Scientist: The target is a nucleoside-diphosphate sugar epimerase from Vibrionales: MSINGDKTSVVIAGATGLIGHHVLRLLINEPAVEHIYALSRRALGEEFHSNKLDTLIHNDLQVTSWDDTKATPNLGIICLGTTKKKAGSKEALRKIDVELVSQVAQSMKFLGVQRVAVVSSYGASPDSYSHYLRCKGKMEQNLKRIGFKQLFIARPGPLVGERAEPRTDEKLLQRVFPLISPLMFGKFKNLRPIQSEDVAKAILFRLFENNFQSIEIYTSTDMLNLLAKYH

The starting design is a 77-residue minibinder: KSREGVYIPLPLSEDKIVSQLSVFIRPGRIEKFLKNKTPYKKVEYTEEEKEKLKKIAKKVSEKTGVDLDKILKVILD

Modelled complex:
């Protein structure tokens, strides 16, 4: 009768970002995913067209109405984030990386989401001297308090990945990384660059595993080790 | 000092919080939240935060018609 009886539905925020577009692509192509609800400020590109996908458009990523005949999402994926440069100020960064992420996670909880993955950063701490890492640490604290059955916190080091138009600095890093990669060890191994697609795969692989803990923190090395178990 | 590190998006946009909660806390749906148990520890609010949440809950009750004590049970318990 049903070979796919264990289907699930997913809420995603940040699907246009470096990691998020890989996650959305993987979700669309995953047979175990019944439906995808994308929280977005604007329409997604035509490359993401799918009968599985509903885009919920709002400037503050708020869910303003919900029809209970819709499939209840069990999984949430948060790939939101910005830089100080893109945000324009420390306060604008905080509003996005702390406040908006926390609000999105609370909405996911009310939608019925039980298991969440969030993209943070290596070195995230609420006590960090870095404003960026302090925001990520405060965000992690907020999400821990919401009380999901599983909270998977991805803390990647520097990201390497294809965008629609690769930038010079990203191309240079991609060429240099193979030359310095064998030298990464000890606590510095968690600073090694990781492909944004590999972060996306690690998130999906972990969320589709049946054995999980309530709070999980994966560095770049942890995510790469997870991927190695599957190939 | 640790209390300052705990972020709960309550203070500045009460109308937005009321709007968001009213989407999910309404007659016929509130029972899903009352039955939903999590293995994770419930959120502990300060007394100041509890008072703000009680005010928000009253507005949600007025907007949705859901009994106030049911709303308080969902958001404070």
């Amino acid at each position: 009768m049903s070979i796919n009886g264990d289907k699930t539905s997913v809420v995603i925020a940040g699907a246009t970002g470096l990691i998020g577009h890989h996650v959305l692509r993987l979700l669309i192509n995953e047979p175990a995913v019944e439906h995808i609800y994308a929280l977005s400020r604007r329409a997604l590109g035509e490359e993401f067209h799918s009968n599985k996908l509903d885009t919920l458009i709002h400037n503050d990523l708020q869910v303003t109405s919900w029809d209970d005949t819709k499939a209840t999402p069990n999984l949430g994926i948060i790939c939101l984030g910005t830089t100080k440069k893109k945000a324009g100020s420390k306060e604008a960064l905080r509003k996005i990386d702390v406040e908006l992420v926390s609000q999105v996670a609370q909405s996911m909880k009310f939608l019925g989401v039980q298991r969440v993955a969030v993209v943070s950063s290596y070195g995230a701490s609420p006590d960090s001297y870095s404003h960026y890492l302090r925001c990520k640490g405060k965000m992690e604290q907020n999400l821990k308090r919401i009380g999901f059955k599983q909270l998977f916190i991805a803390r990647p080091g520097p990201l390497v990945g294809e965008r629609a138009e690769p930038r010079t600095d990203e191309k240079l890093l991609q060429r240099v990384f193979p030359l310095i990669s064998p030298l990464m060890f000890g606590k510095f191994k968690n600073l090694r660059p990781i492909q944004s697609e590999d972060v996306a795969k690690a998130i999906l692989f972990r969320l589709f595993e049946n054995n999980f803990q309530s709070i999980e923190i994966y560095t770049s090395t942890d995510m790469l080790n997870l991927l190695a178990k599957y190939h | 000092k640790s209390r300052e590190g705990v972020y709960i998006p309550l203070p500045l946009s009460e109308d937005k919080i009321v709007s968001q909660l009213s989407v999910f806390i309404r007659p016929g749906r509130i029972e899903k939240f009352l039955k939903n148990k999590t293995p994770y520890k419930k959120v502990e609010y300060t007394e100041e935060e509890k008072e703000k949440l009680k005010k928000i809950a009253k507005k949600v009750s007025e907007k949705t018609g859901v009994d106030l004590d049911k709303i308080l049970k969902v958001i404070l318990d």

Where do they meet?

Colleague: The structures and binding changes here are all computed, not measured. The binder's L21, F24 and F33 gather around F110 on a target helix. Its Q20, V23, R26 and R29 follow the target loop from Q62 to D68, while its T38, P39, Y40 and V43 lie along the target's R145 to K149.

Scientist: If the binder carried K37A and V43I, would binding get stronger?

Colleague: Yes, it is predicted to, and this mutant becomes the template. K37 has no stable partner, whereas A37 rests against target F110. I43 only grazes target R145, which valine contacts more fully. Alanine may let the second helix settle closer, but neither substitution is tested alone.

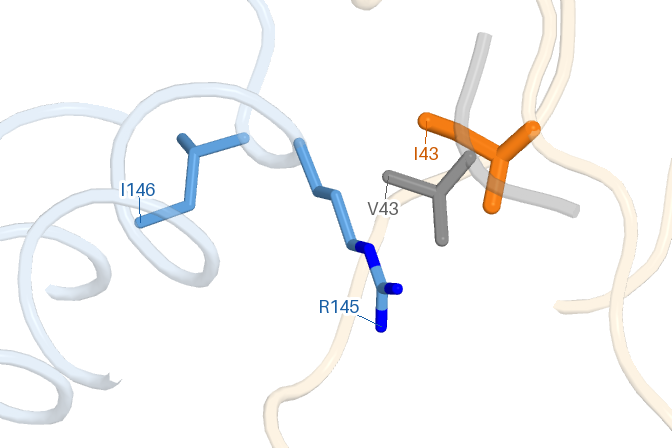
V43I near target R145 and I146, with the old side chain gray, the new one orange and target residues blue. Only one of the repeated predictions is pictured each time, with dashes for its possible hydrogen bonds; the text goes by what most predictions agree on, which may be fewer bonds.

Scientist: Does L21S leave affinity intact?

Colleague: No, predicted affinity drops sharply, so L21 stays. Leucine in the binder's first helix lies against target F110, and with serine the binder cannot be placed reliably. A small polar group is probably poor cover for that aromatic ring.

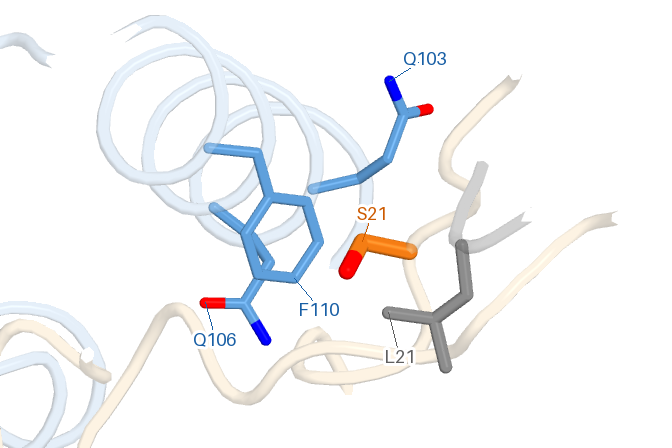
L21S laid onto the template's pose, beside target Q103, Q106 and F110.

Scientist: I'm deciding whether to order the K70E mutant. Does it bind better or worse than the template?

Colleague: Better, by prediction, and it is carried forward. Neither residue at this position in the binder's fourth helix keeps a target contact. The backbone of binder N36 gains a hydrogen bond to target K109, but no direct contact explains the improvement.

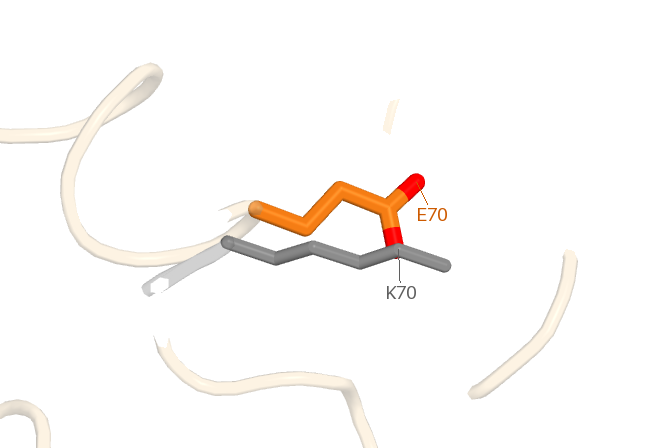
K70E, with no target residue close enough to be drawn.

Scientist: Would L12G together with K16L strengthen binding?

Colleague: Yes, modelled binding strengthens, and both join the template. Glycine gives up the binder loop's L12 contacts with target E99 and Q103. In the first helix, K16 only brushes target Q62 and Q103, while leucine settles against Q62. Better packing or a more flexible loop could be responsible.

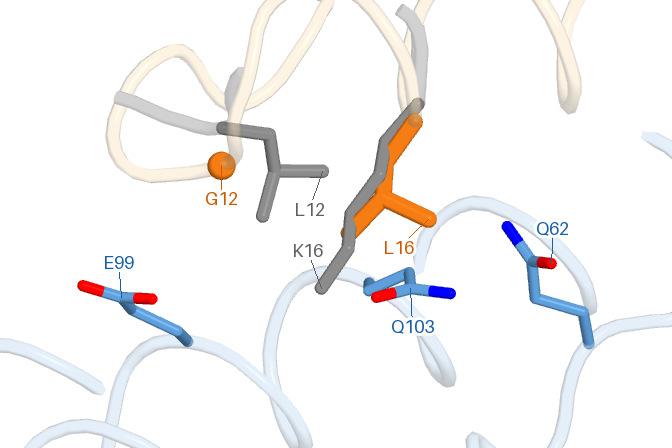
K16L and L12G with target Q62, E99 and Q103.

Scientist: Does affinity survive L16A with K32R?

Colleague: No, computed affinity drops, and neither is kept. Alanine reduces leucine's packing against target Q62 to a glancing touch. In the binder's second helix, R32 keeps lysine's salt bridge to target D68 and adds a hydrogen bond to target T72, but binder R26 loses its own bridge to D68. Either substitution could carry the cost.

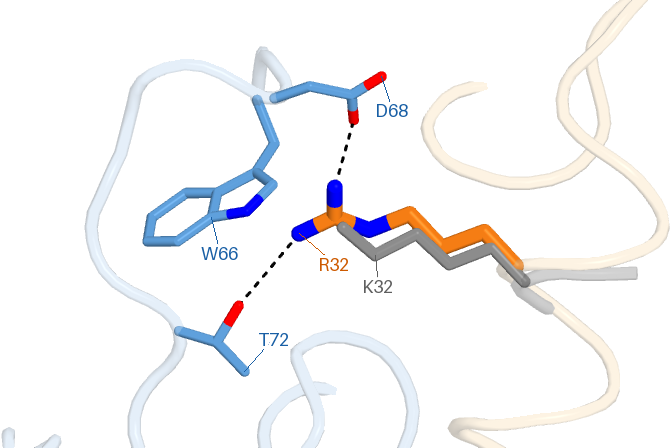
K32R with target W66, D68 and T72.

Scientist: Is V23K a better or worse one to order than the template?

Colleague: Far worse in predicted binding, so valine stays. From the first helix, V23 lies against target T64 and S65, while lysine contacts only T64. Binder R26 also loses its salt bridge to target D68. A compact, uncharged side chain seems to suit this spot beside the binder's already positive residues.

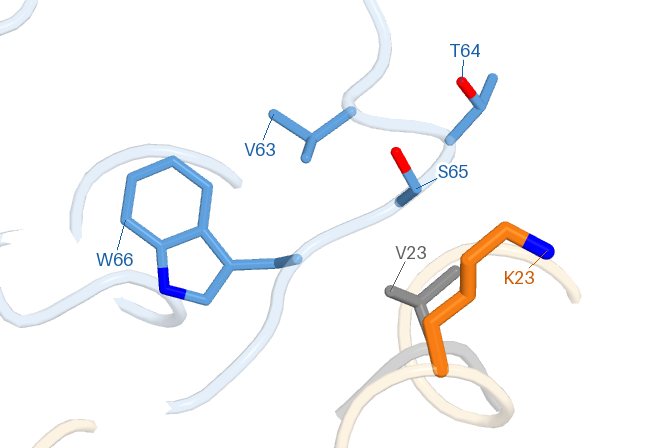
V23K with target V63, T64, S65 and W66.

Scientist: If the binder carried P11I, would it bind more tightly?

Colleague: Yes, tighter binding is expected, making this the template. Proline in this binder loop contacts target N142. Isoleucine instead nestles among target S102, Q103, Q106 and I146, and the backbones of binder L10 and I11 hydrogen-bond to Q106. Replacing proline frees a backbone NH and relaxes the loop's geometry, which plausibly helps it lie along the target helix.

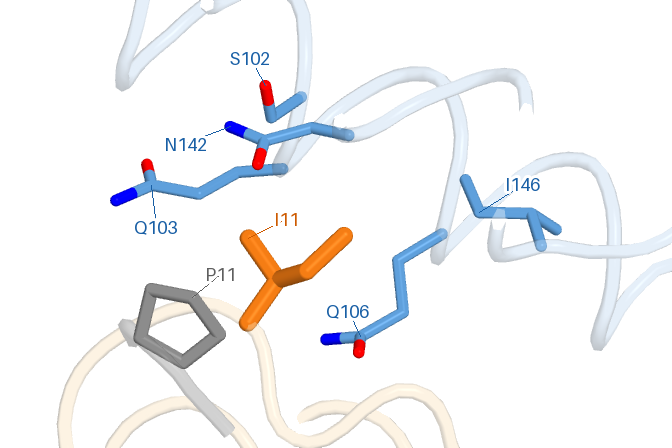
P11I, with the old binder laid onto the new pose, beside target S102, Q103, Q106, N142 and I146.

Scientist: Does Q20D preserve affinity?

Colleague: No, predicted affinity falls, so Q20 remains. From the first helix, glutamine hydrogen-bonds to target Q62, Q106 and the backbone of Q103. Aspartate still contacts target F110 but trades that network for a bond to target S107. It is shorter and lacks glutamine's donor group, so it probably cannot link the same partners.

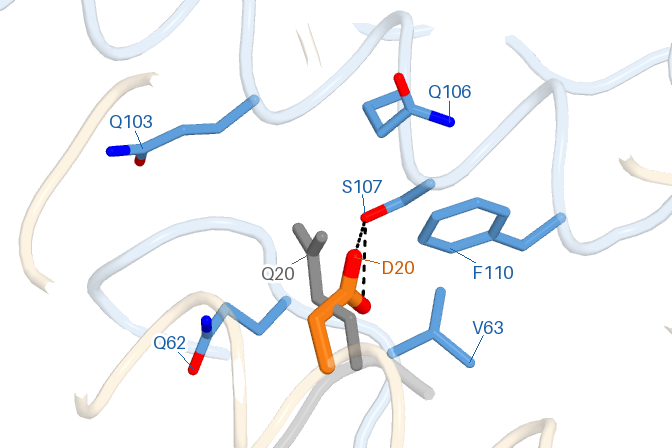
Q20D with target Q62, Q103, Q106, S107 and F110.

Scientist: Suppose I order L16T. Better or worse?

Colleague: Worse; modelled binding drops, and leucine is retained. L16 sits against target Q62 and Q103, which threonine hardly reaches. Binder I11 also loses its packing with target Q103 and Q106, suggesting that leucine's nonpolar bulk helps seat the neighbouring loop.

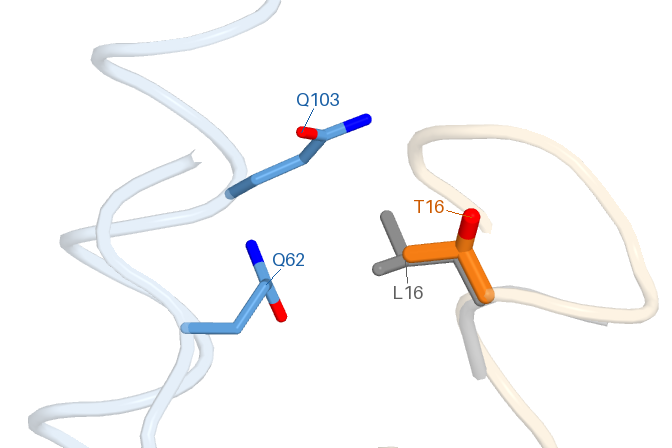
L16T with target Q62 and Q103.

Scientist: Would binding get stronger with L21V and F24V?

Colleague: No, it is predicted to weaken greatly, and the template stands. V21 still meets target F110. But F24, on the same binder helix, fills a hydrophobic patch of target V63, W66, F110 and L111, where V24 makes no lasting contact, and the binder shifts. Losing the ring is the likelier cause, though the pair doesn't isolate it.

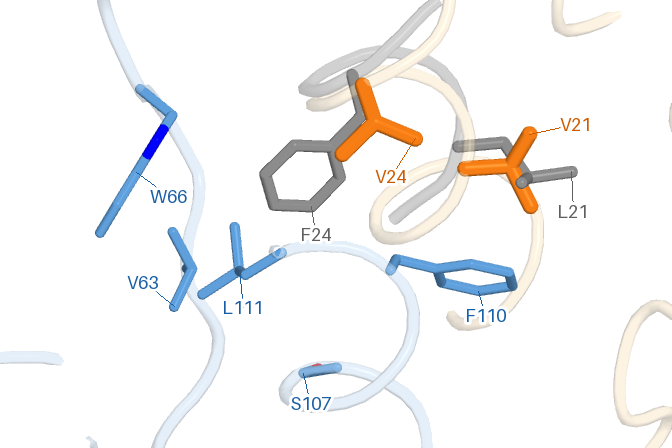
F24V and L21V with target V63, W66, S107, F110 and L111.

Scientist: Is affinity intact with Q20K?

Colleague: No, computed affinity falls steeply, and the mutant is set aside. It has no dependable bound arrangement, so its contacts are unknown. Lysine is charged and cannot accept hydrogen bonds, which may make it a poor replacement for glutamine among target Q62, Q103 and Q106.

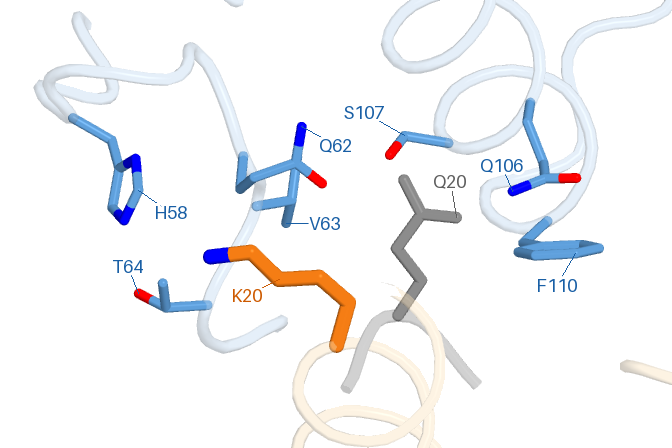
Q20K laid onto the template's pose, near target Q62, V63, Q106, S107 and F110.

Scientist: What about ordering Q20R with L21W? Does that bind better or worse?

Colleague: Far worse, as predicted binding goes, so neither is adopted. The template has Q20's hydrogen bonds and L21's contact with target F110, while the mutant's placement is too uncertain to read. The larger side chains may crowd the target helix, but their effects can't be separated.

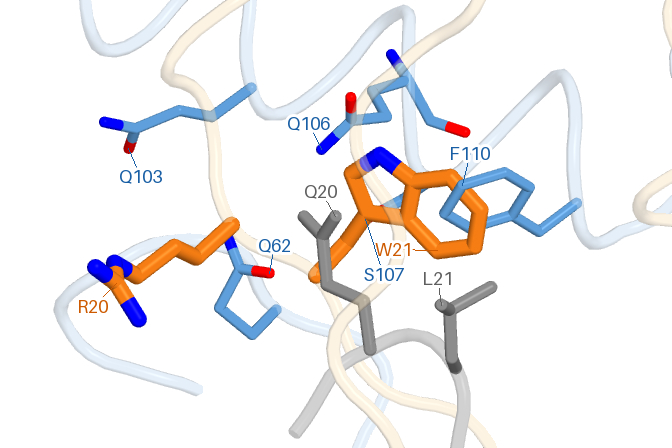
Q20R and L21W laid onto the template's pose, near target Q62, Q103, Q106, S107 and F110.

Scientist: If the binder carried Q20S, would binding strengthen?

Colleague: No, it is expected to weaken, and glutamine stays. Serine only skims target Q62, S107 and F110, without glutamine's hydrogen bonds. Binder I8 and P9 also lose contact with F110. Being neutral and polar is apparently not enough without the reach.

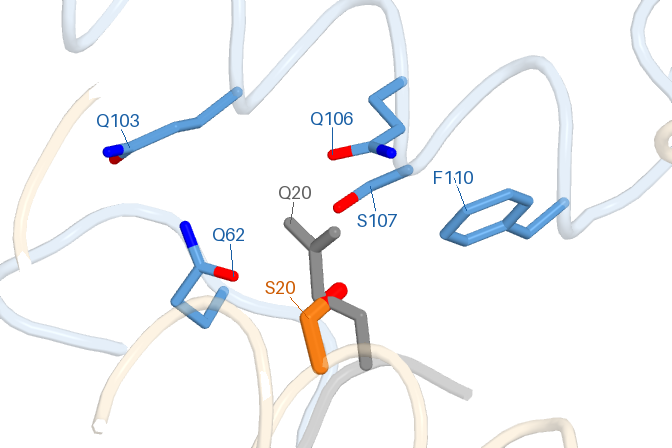
Q20S with target Q62, Q103, Q106, S107 and F110.

Scientist: Does Y7L leave affinity unchanged?

Colleague: No, predicted affinity actually increases, and the template takes it on. Tyrosine in the binder's opening loop lightly touches target F110, R145 and I146, and leucine is just as loosely placed by target K109 and F110. Binder Y40 even loses a backbone hydrogen bond with target G147, so the contacts don't explain the gain.

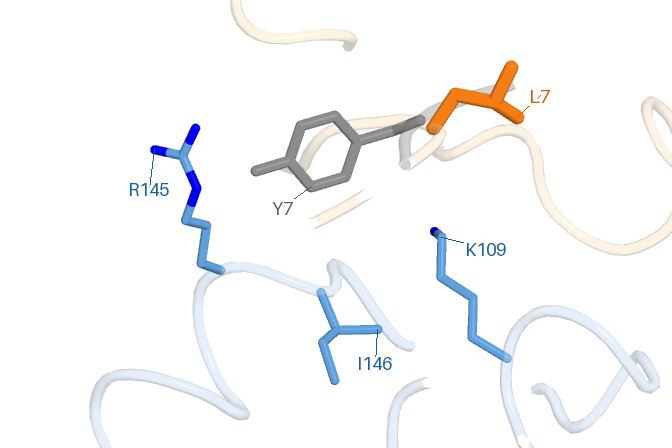
Y7L with target K109, R145 and I146.

Scientist: If I order K32R alone, does it bind better or worse than the template?

Colleague: Worse; computed binding drops, so lysine stays. Arginine keeps the salt bridge to target D68 but not lysine's packing there, and binder R26 loses its bridge, as it does when K32R accompanies L16A. The bulkier charged group may compete with R26 for that carboxylate.

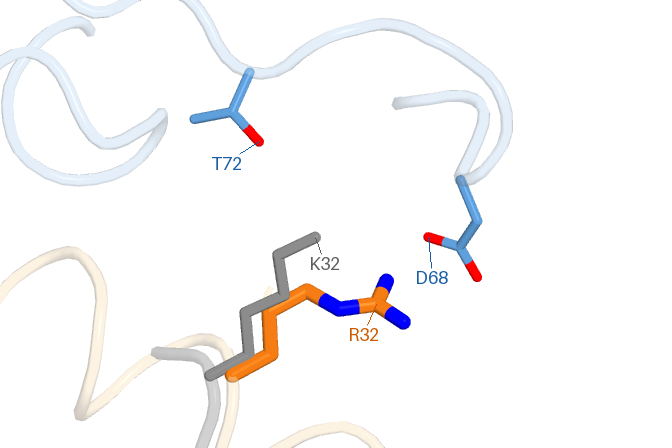
K32R with target D68 and T72.

Scientist: Which design comes out best overall?

Colleague: The one carrying Y7L, P11I, L12G, K16L, K37A, V43I and K70E. It is predicted to bind far better than the start, with a confidently modelled interface.

Its sequence is: KSREGVLIPLIGSEDLIVSQLSVFIRPGRIEKFLKNATPYKKIEYTEEEKEKLKKIAKKVSEKTGVDLDEILKVILD

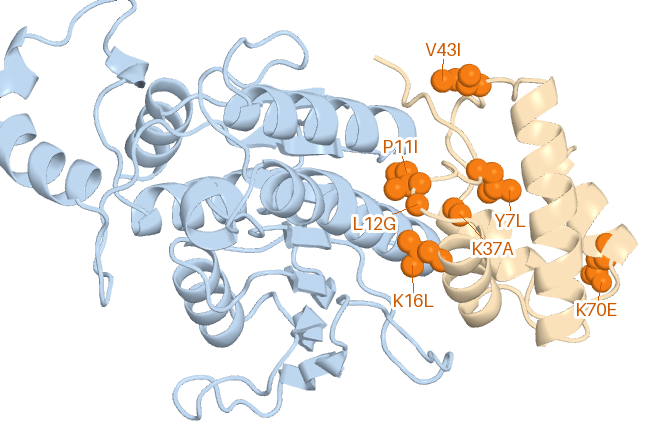
The final complex, with the target pale blue, the binder pale orange and side chains that differ from the start as orange spheres.

Scientist: So what does this target want from a binder?

Colleague: The predictions favor hydrophobic cover around target F110, supplied by binder I8, P9, L21, F24 and F33, with compact V23 against target T64 and S65. At binder position 20 they favor glutamine, whose long, neutral amide links the target's loop and helix. They also favor leucine at 16 against target Q62 and Q103, and isoleucine at 11, where the loop backbone bonds to target Q106. Target D68 is best met by binder R26, R29 and K32 together. Binder L7 and E70 help for reasons the contacts leave unclear.

On the binder, the predictions argue against serine at 21, lysine at 23, threonine at 16, arginine at 32, and short or charged residues at 20. Shrinking L21 and F24 together is also strongly disfavored.